Client: How does a binder cope with a site that mixes greasy patches, exposed backbone and many positive charges? My target is FabG, the 3-oxoacyl-[acyl-carrier-protein] reductase from Actinomycetes, and my design is a 65-residue minibinder.

Target: MTIPTGPGVALDDEYPRPAGDDFEMRGLSALVVSGSRGIGRAIALELARRGVAVTITARHPESLKEAAESIERETGNPIQPVVANSRKADERQTAVDLVLKTGRLDLLVYATGINPARNTPAVDMALDTFQRTFDTNVLGALGYVQLAWHAWMKDHGGSVLMLNTVAATSPLRLAAYSATKAALHRLTEDLADQLAPRVRVNAIAPAFVRTTFMDSVTRLPPETIAASYPLGRIGQPSDIATAAAFLLSPLASWITGVTLPVDGGKSVSAVTHDREHPPVDYQVH

Starting binder: DEDDEEQRKALKELIEEYDKHFDEYEALKKDDDSSDEKKKRLEAILRVLLKLIDEIAIYYIFGDS

Consultant: It has to cover nonpolar surface while finding partners for the polar groups it buries. Every structure and outcome here is a computed prediction, with no measurement behind it. All edits are to the binder, and a variant replaces the parent sequence, our best so far, only if it is predicted to do better.

Client: Are alanine 10 to valine, arginine 41 to leucine and isoleucine 53 to tyrosine likely to strengthen binding?

Consultant: No, they probably weaken it. Binder Ile53, in the second helix, rests against target Phe208, Thr218 and Ile225. Tyrosine trades Phe208 for target Met214 and may be too bulky there. Binder Val10 keeps alanine's contact with target Arg118, and position 41 has no lasting contact, so I suspect the tyrosine.

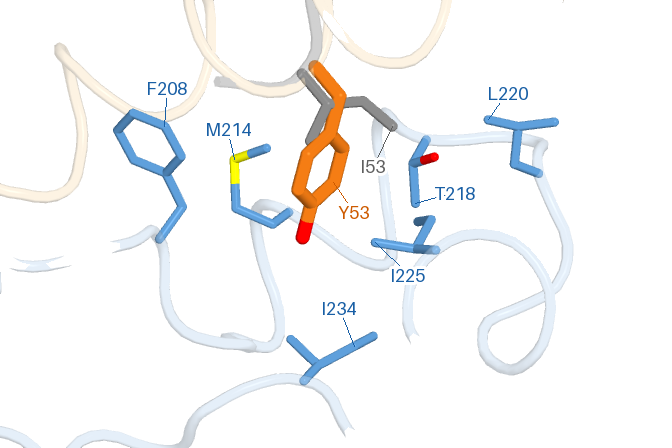
Isoleucine 53 to tyrosine, with the old side chain gray, the new one orange and target residues, including Phe208, Met214 and Ile225, blue. Here and below, any dashes link polar atoms that lie close in one sampled model; the description keeps to bonds found in a majority of the models.

Client: How do isoleucine 45 to threonine, valine 48 to methionine and aspartate 64 to isoleucine compare with the parent sequence?

Consultant: That variant probably matches it. Binder positions 45 and 48 don't engage the target. In the binder's tail, Ile64 gives up aspartate's salt bridge to target Arg59 and hydrogen bonds to Ser34 and His60, suggesting these are dispensable.

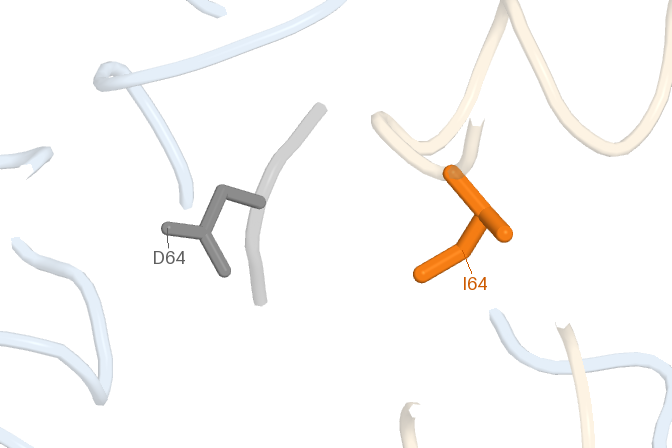
Aspartate 64 to isoleucine, with the old binder overlaid on the new pose and no target residue near enough to draw.

Client: Is the interaction likely to be reinforced by glutamate 6 to aspartate, alanine 10 to glutamate and aspartate 64 to phenylalanine?

Consultant: No, it is likely left as is. In the binder's first helix, Asp6 still pairs with target Arg132, while Glu10 lies against target Ala117 and Arg118 without forming a salt bridge. Binder position 64 again loses its contacts at no apparent net cost.

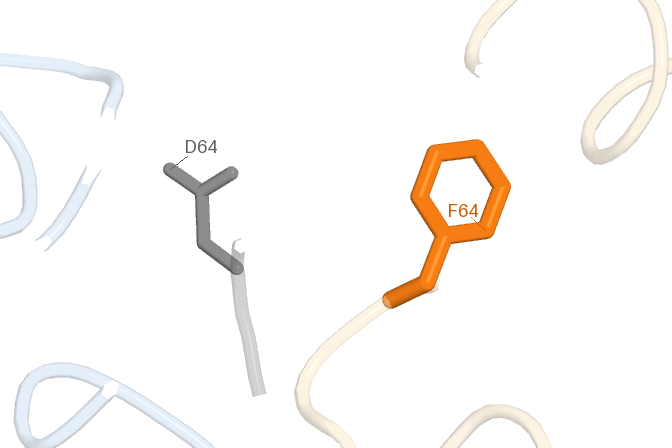
Aspartate 64 to phenylalanine, with the old binder superimposed on the new pose and no target residue within drawing range.

Client: Do tyrosine 18 to leucine, tyrosine 59 to histidine and tyrosine 60 to histidine weaken binding?

Consultant: Yes, they are predicted to. Binder Leu18 lacks the hydroxyl for hydrogen bonds to the target backbone at Arg219 and Leu220. Binder His59 still touches target Asn115 but no longer hydrogen-bonds to it, and binder His60 keeps target Phe213 while losing Gly38 and Thr211. Shorter reach may explain this, though the blame can't be divided.

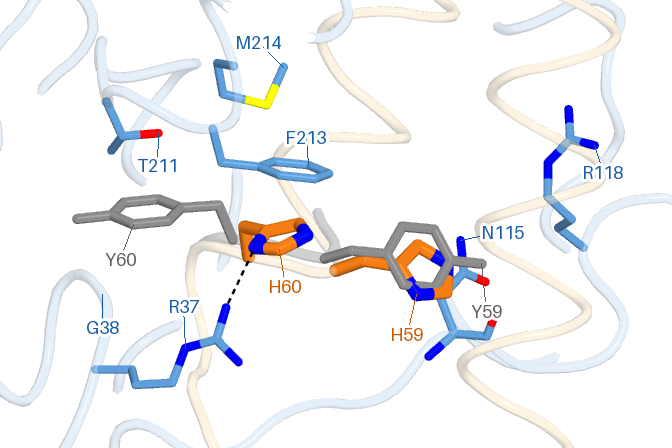
Tyrosine 59 to histidine and tyrosine 60 to histidine, near target Arg37, Asn115 and Phe213.

Client: If the parent sequence acquires alanine 10 to valine, isoleucine 45 to valine and isoleucine 61 to valine, which way would binding move?

Consultant: Probably nowhere. Binder Val61, ending the second helix, loses target Thr165 but retains Leu163 and the backbone hydrogen bond with Ile39. Binder Val45 makes no stable contact, and Val10 adds target Ala117. Valine seems tolerated at 10, which adds to my suspicion of the earlier Tyr53.

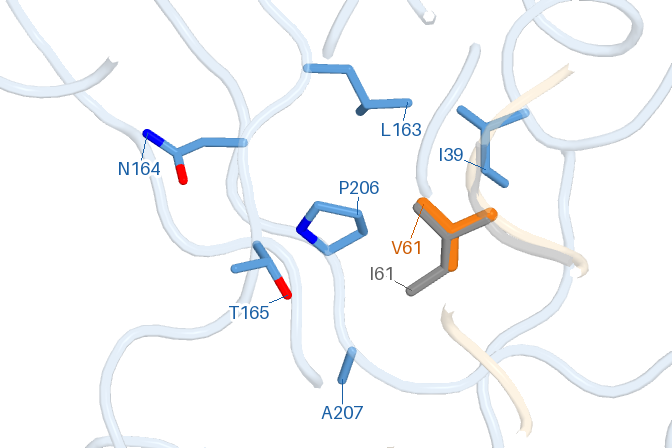
Isoleucine 61 to valine, beside target Ile39, Leu163 and Thr165.

Client: Are aspartate 4 to asparagine, leucine 46 to histidine and glutamate 55 to glutamine likely to strengthen binding?

Consultant: No, they probably weaken it. Binder Asn4 loses the salt bridge to target Arg59, and binder Gln55 reduces the one with target Arg118 to a hydrogen bond. Binder His46 sets a polar ring against target Leu220 and leaves Thr224. Either lost charge or poorer nonpolar packing could be responsible.

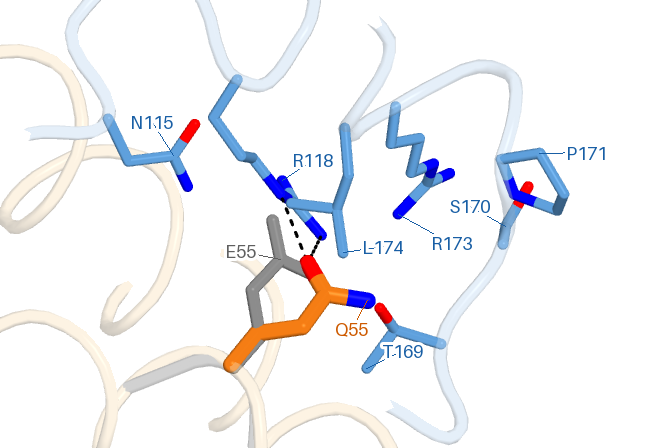
Glutamate 55 to glutamine, with target Arg118, Thr169 and Arg173.

Client: How would you evaluate isoleucine 45 to methionine, tyrosine 59 to methionine and phenylalanine 62 to methionine?

Consultant: The variant probably underperforms the parent sequence. Binder Phe62 fills a pocket lined by target Thr112, Gly113, Leu163, Thr165 and Tyr177, of which methionine engages only Gly113. Binder Met45 stays off the interface, while Met59 drops the hydrogen bonds to target Asn115. The histidine variant shares that loss, so those bonds may matter.

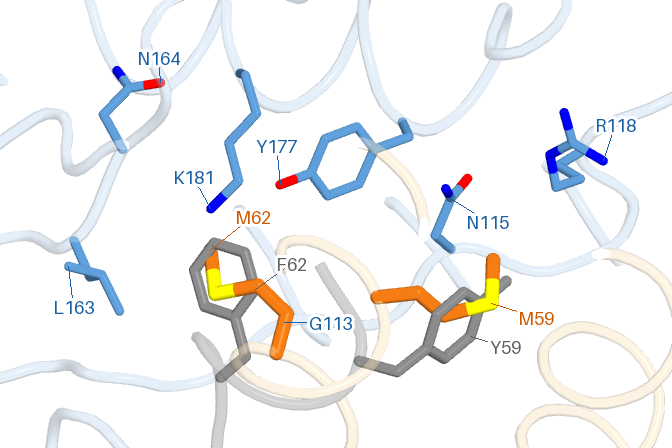
Phenylalanine 62 to methionine and tyrosine 59 to methionine, among target Gly113, Asn115 and Tyr177.

Client: Is the interaction likely to be reinforced by glutamate 6 to aspartate, glutamate 17 to arginine and tyrosine 25 to methionine?

Consultant: No, it is likely unchanged. Binder Arg17 puts a like charge beside target Arg118 in place of a salt bridge, and binder Met25 only grazes target Leu220. Binder Asp6 keeps its bridge to target Arg132 and binder Glu2 gains one, which may compensate.

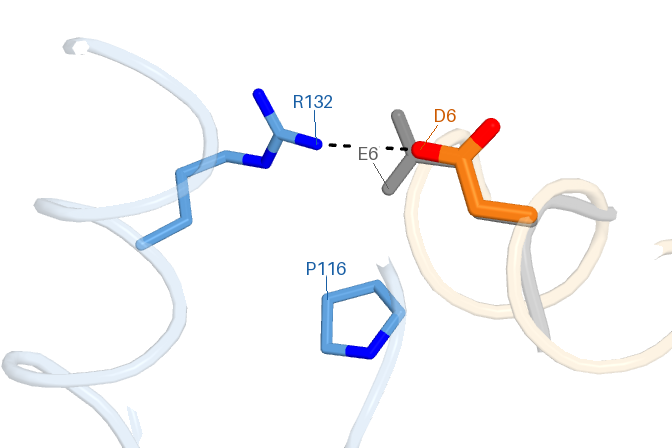
Glutamate 6 to aspartate, next to target Pro116 and Arg132.

Client: Do aspartate 3 to tryptophan, isoleucine 15 to leucine and leucine 49 to phenylalanine weaken binding?

Consultant: Yes, that is the prediction. Binder Trp3 exchanges salt bridges with target Arg87 and Arg132 for contact with Ile114. Binder Leu15 hardly reaches target Val217, and binder Phe49 shifts from target Leu220 to Pro222 and Ile225. Binder Phe22 also lets go of Leu220, so disturbed packing there is a plausible cause.

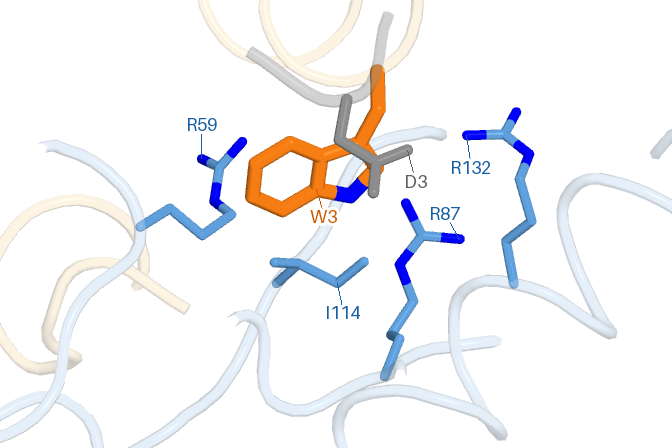
Aspartate 3 to tryptophan, near target Arg87, Ile114 and Arg132.

Client: With leucine 11 to phenylalanine, glutamate 17 to glutamine and phenylalanine 62 to isoleucine, where would binding go?

Consultant: It most likely stays flat. Binder Ile62 loses part of the pocket but, unlike methionine, still meets target Tyr177. Binder Gln17 holds target Arg118 by a hydrogen bond instead of a salt bridge. The larger binder Phe11 reaches target Met1, Ile3 and Phe213, perhaps offsetting these losses.

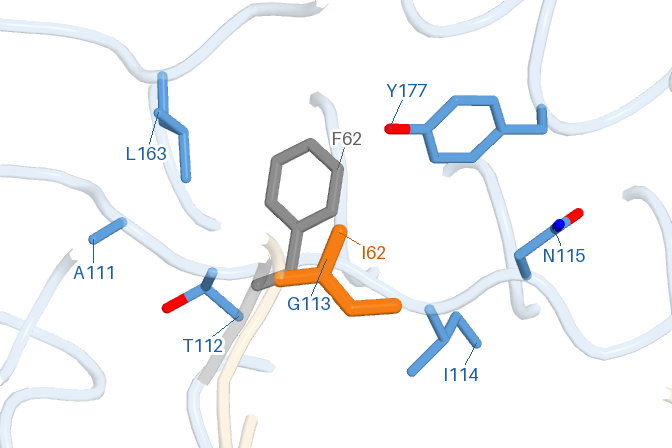
Phenylalanine 62 to isoleucine, with target Gly113, Ile114 and Tyr177.

Client: Are glutamate 55 to isoleucine, isoleucine 56 to leucine and serine 65 to proline likely to strengthen binding?

Consultant: No, they are probably neutral. Binder Pro65 preserves the backbone bonds to target Ser86, and binder Leu56 stays on target Met214. Binder Ile55 swaps the bridge to target Arg118 for nonpolar contact with Leu172, so that charge looks replaceable.

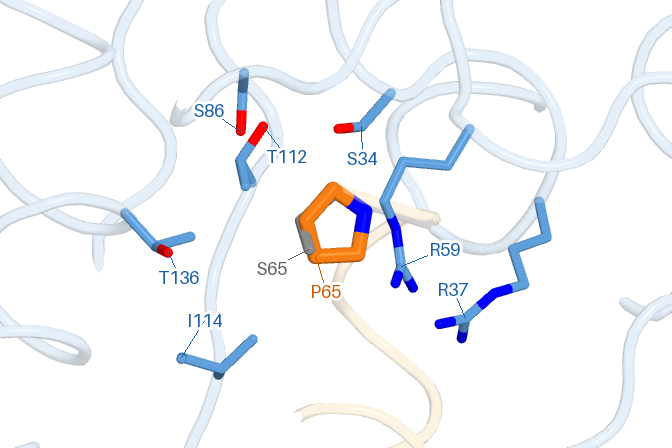
Serine 65 to proline, beside target Ser86, Thr112 and Thr136.

Client: How do tyrosine 60 to valine, isoleucine 61 to glutamine and phenylalanine 62 to glutamate compare with the parent sequence?

Consultant: This variant probably outperforms it, and all three edits carry forward. Binder Glu62 stays in phenylalanine's pocket, adding a hydrogen bond to target Tyr177 and a salt bridge to Lys181. Binder Gln61 keeps target Ile39 and bonds to the backbone of Ala207 and Val209, which isoleucine's side chain cannot do. Binder Val60 covers target Phe213 and Met214. The pocket apparently rewards satisfying its polar groups, though no edit is isolated.

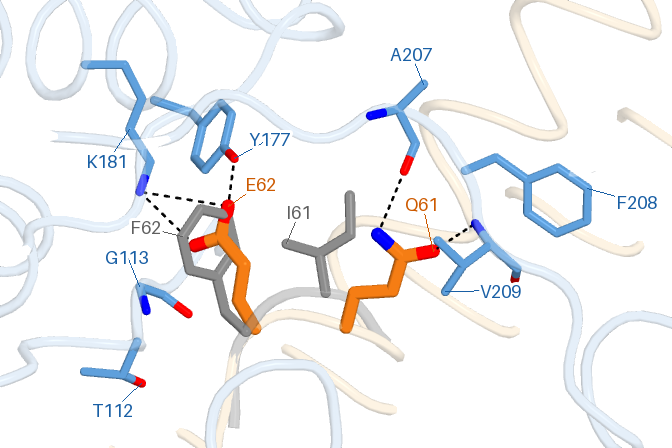
Phenylalanine 62 to glutamate and isoleucine 61 to glutamine, among target Tyr177, Lys181, Ala207 and Val209.

Client: Is that interaction likely to be reinforced by leucine 49 to tryptophan, leucine 50 to phenylalanine and serine 65 to aspartate?

Consultant: No, it is likely undermined. Binder Trp49 loses target Leu220 and finds no replacement, while binder Asp65 abandons target Ser86 for Arg37. Binder Phe50 adds target Ser228 and His273, seemingly not enough. Both aromatic replacements at 49 leave Leu220, hinting that leucine's size suits that spot.

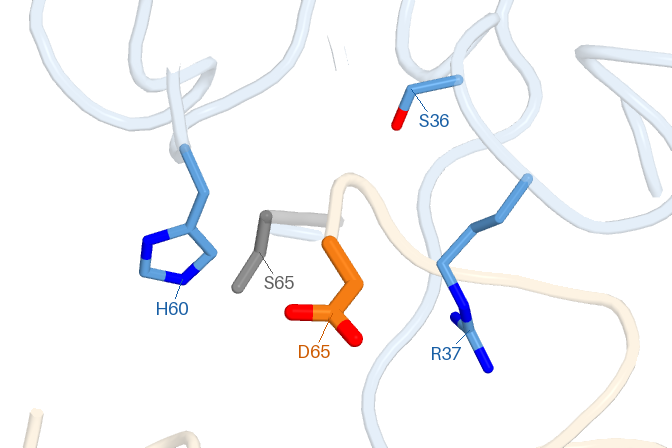
Serine 65 to aspartate, with the old binder overlaid on the new pose, near target Ser36, Arg37 and His60.

Client: Do aspartate 3 to isoleucine, isoleucine 56 to methionine and serine 65 to glycine weaken binding?

Consultant: No, they are predicted to strengthen it, so they join the parent sequence. Binder Ile3 gives up its salt bridges to lie against target Arg87 and Ile114, and binder Met56 keeps target Met214. Binder Gly65 retains target Ser86 and trades Thr112 for a hydrogen bond to Ser34. Nonpolar packing or a more flexible terminus could help, but the credit belongs to the set.

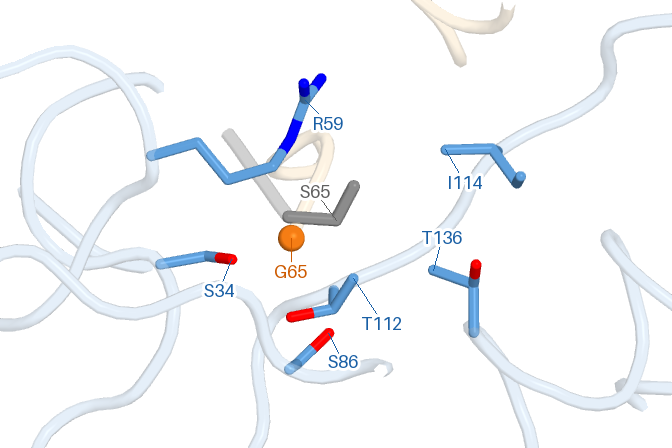
Serine 65 to glycine, with target Ser34, Ser86 and Thr112.

Client: Suppose it acquires alanine 10 to asparagine, arginine 47 to glutamine and aspartate 64 to proline. Which way would binding move?

Consultant: Probably neither way. Binder Asn10 adds hydrogen bonds to the target backbone at Asn115 and Pro116. Binder Pro64 exchanges target Arg59 for Arg37 and Arg87, and binder Gln47 loses only a glancing contact with target Thr272. The new bonds may merely repay the cost of displacing water.

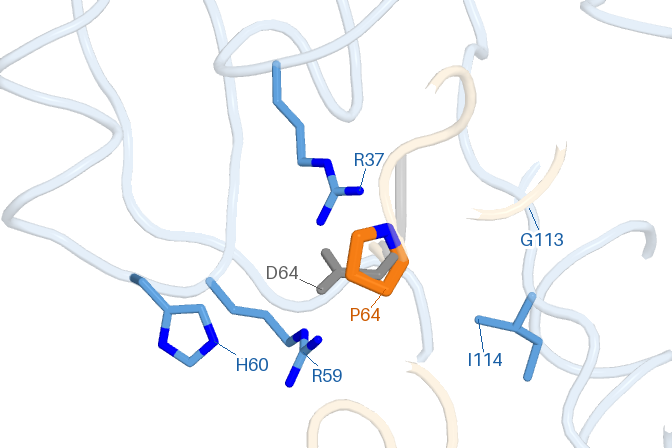
Aspartate 64 to proline, near target Arg37, Arg59 and His60.

Client: Are glutamine 7 to methionine, tyrosine 18 to tryptophan and aspartate 54 to tryptophan likely to strengthen binding?

Consultant: No, they probably weaken it. Binder Met7 loses the hydrogen bond to target Asn115, and binder Trp18 loses those to target Arg219 and Leu220. Binder Trp54 meets target Val166, Leu172 and Ala207 but forfeits the bridge to Lys266. Extra nonpolar surface seems a poor substitute for these polar links.

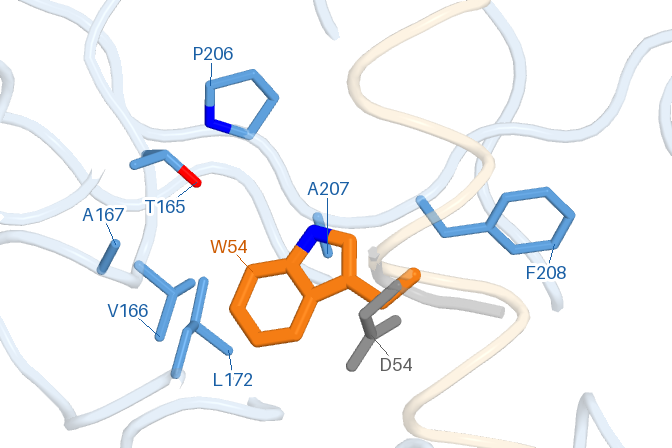
Aspartate 54 to tryptophan, among target Val166, Leu172 and Ala207.

Client: How would you evaluate glutamate 43 to lysine, leucine 46 to asparagine and glutamine 61 to asparagine?

Consultant: The variant probably underperforms the parent sequence by a wide margin. Binder Asn61 keeps glutamine's contacts, so those don't explain the drop. Binder Lys43 and Asn46 both lose target His273, and binder Asn46 and Tyr25 come off target Leu220, which also loses its hydrogen bond from binder Tyr18. As with histidine, a polar residue at 46 may unsettle this hydrophobic cluster.

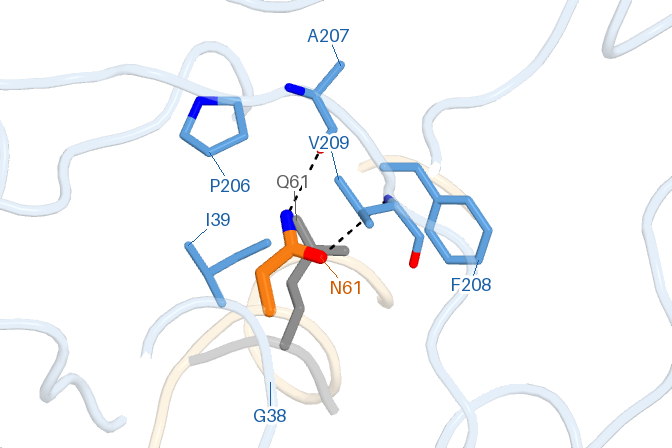
Glutamine 61 to asparagine, beside target Ile39, Ala207 and Val209.

Client: Which design comes out best overall?

Consultant: The predictions favor the one combining aspartate 3 to isoleucine, isoleucine 56 to methionine, tyrosine 60 to valine, isoleucine 61 to glutamine, phenylalanine 62 to glutamate and serine 65 to glycine. It is expected to bind better than the start, and its interface is modelled with confidence.

Final binder: DEIDEEQRKALKELIEEYDKHFDEYEALKKDDDSSDEKKKRLEAILRVLLKLIDEMAIYVQEGDG

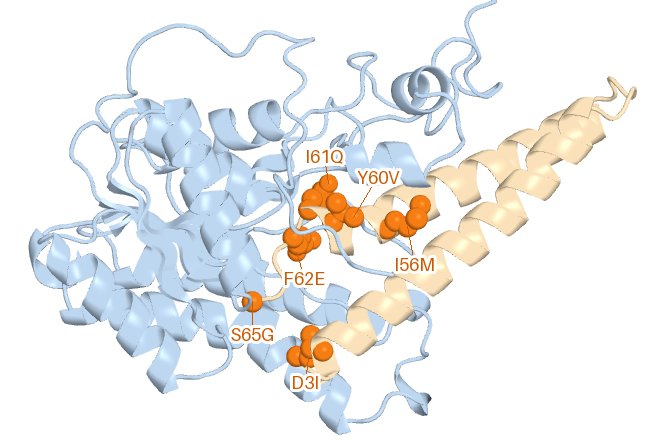
The final complex, with the target pale blue, the binder pale orange and side chains that differ from the start as orange spheres.

Client: So what does this target want from a binder?

Consultant: With grouped edits, each preference is an inference. In the pocket, the predictions favor matched polar side chains: glutamate at binder 62 for target Tyr177 and Lys181, and glutamine at 61 for exposed target backbone. They also favor keeping binder Tyr18 and Tyr59, which both pack and hydrogen-bond, and possibly Asp54 for target Lys266.

Elsewhere they favor moderately sized nonpolar residues: binder Leu46 and Leu49 around target Leu220, Ile53 on target Phe208, Met56 and Val60 on target Met214, and Ile3 on target Ile114. The binder's terminus should keep its backbone bonds to target Ser86, as Gly65 does, while binder positions 10 and 64 look tolerant. The predictions argue against polar residues at 46, bulky aromatics at 49 or 53, and giving up the hydrogen bonds of binder Tyr18 and Tyr59.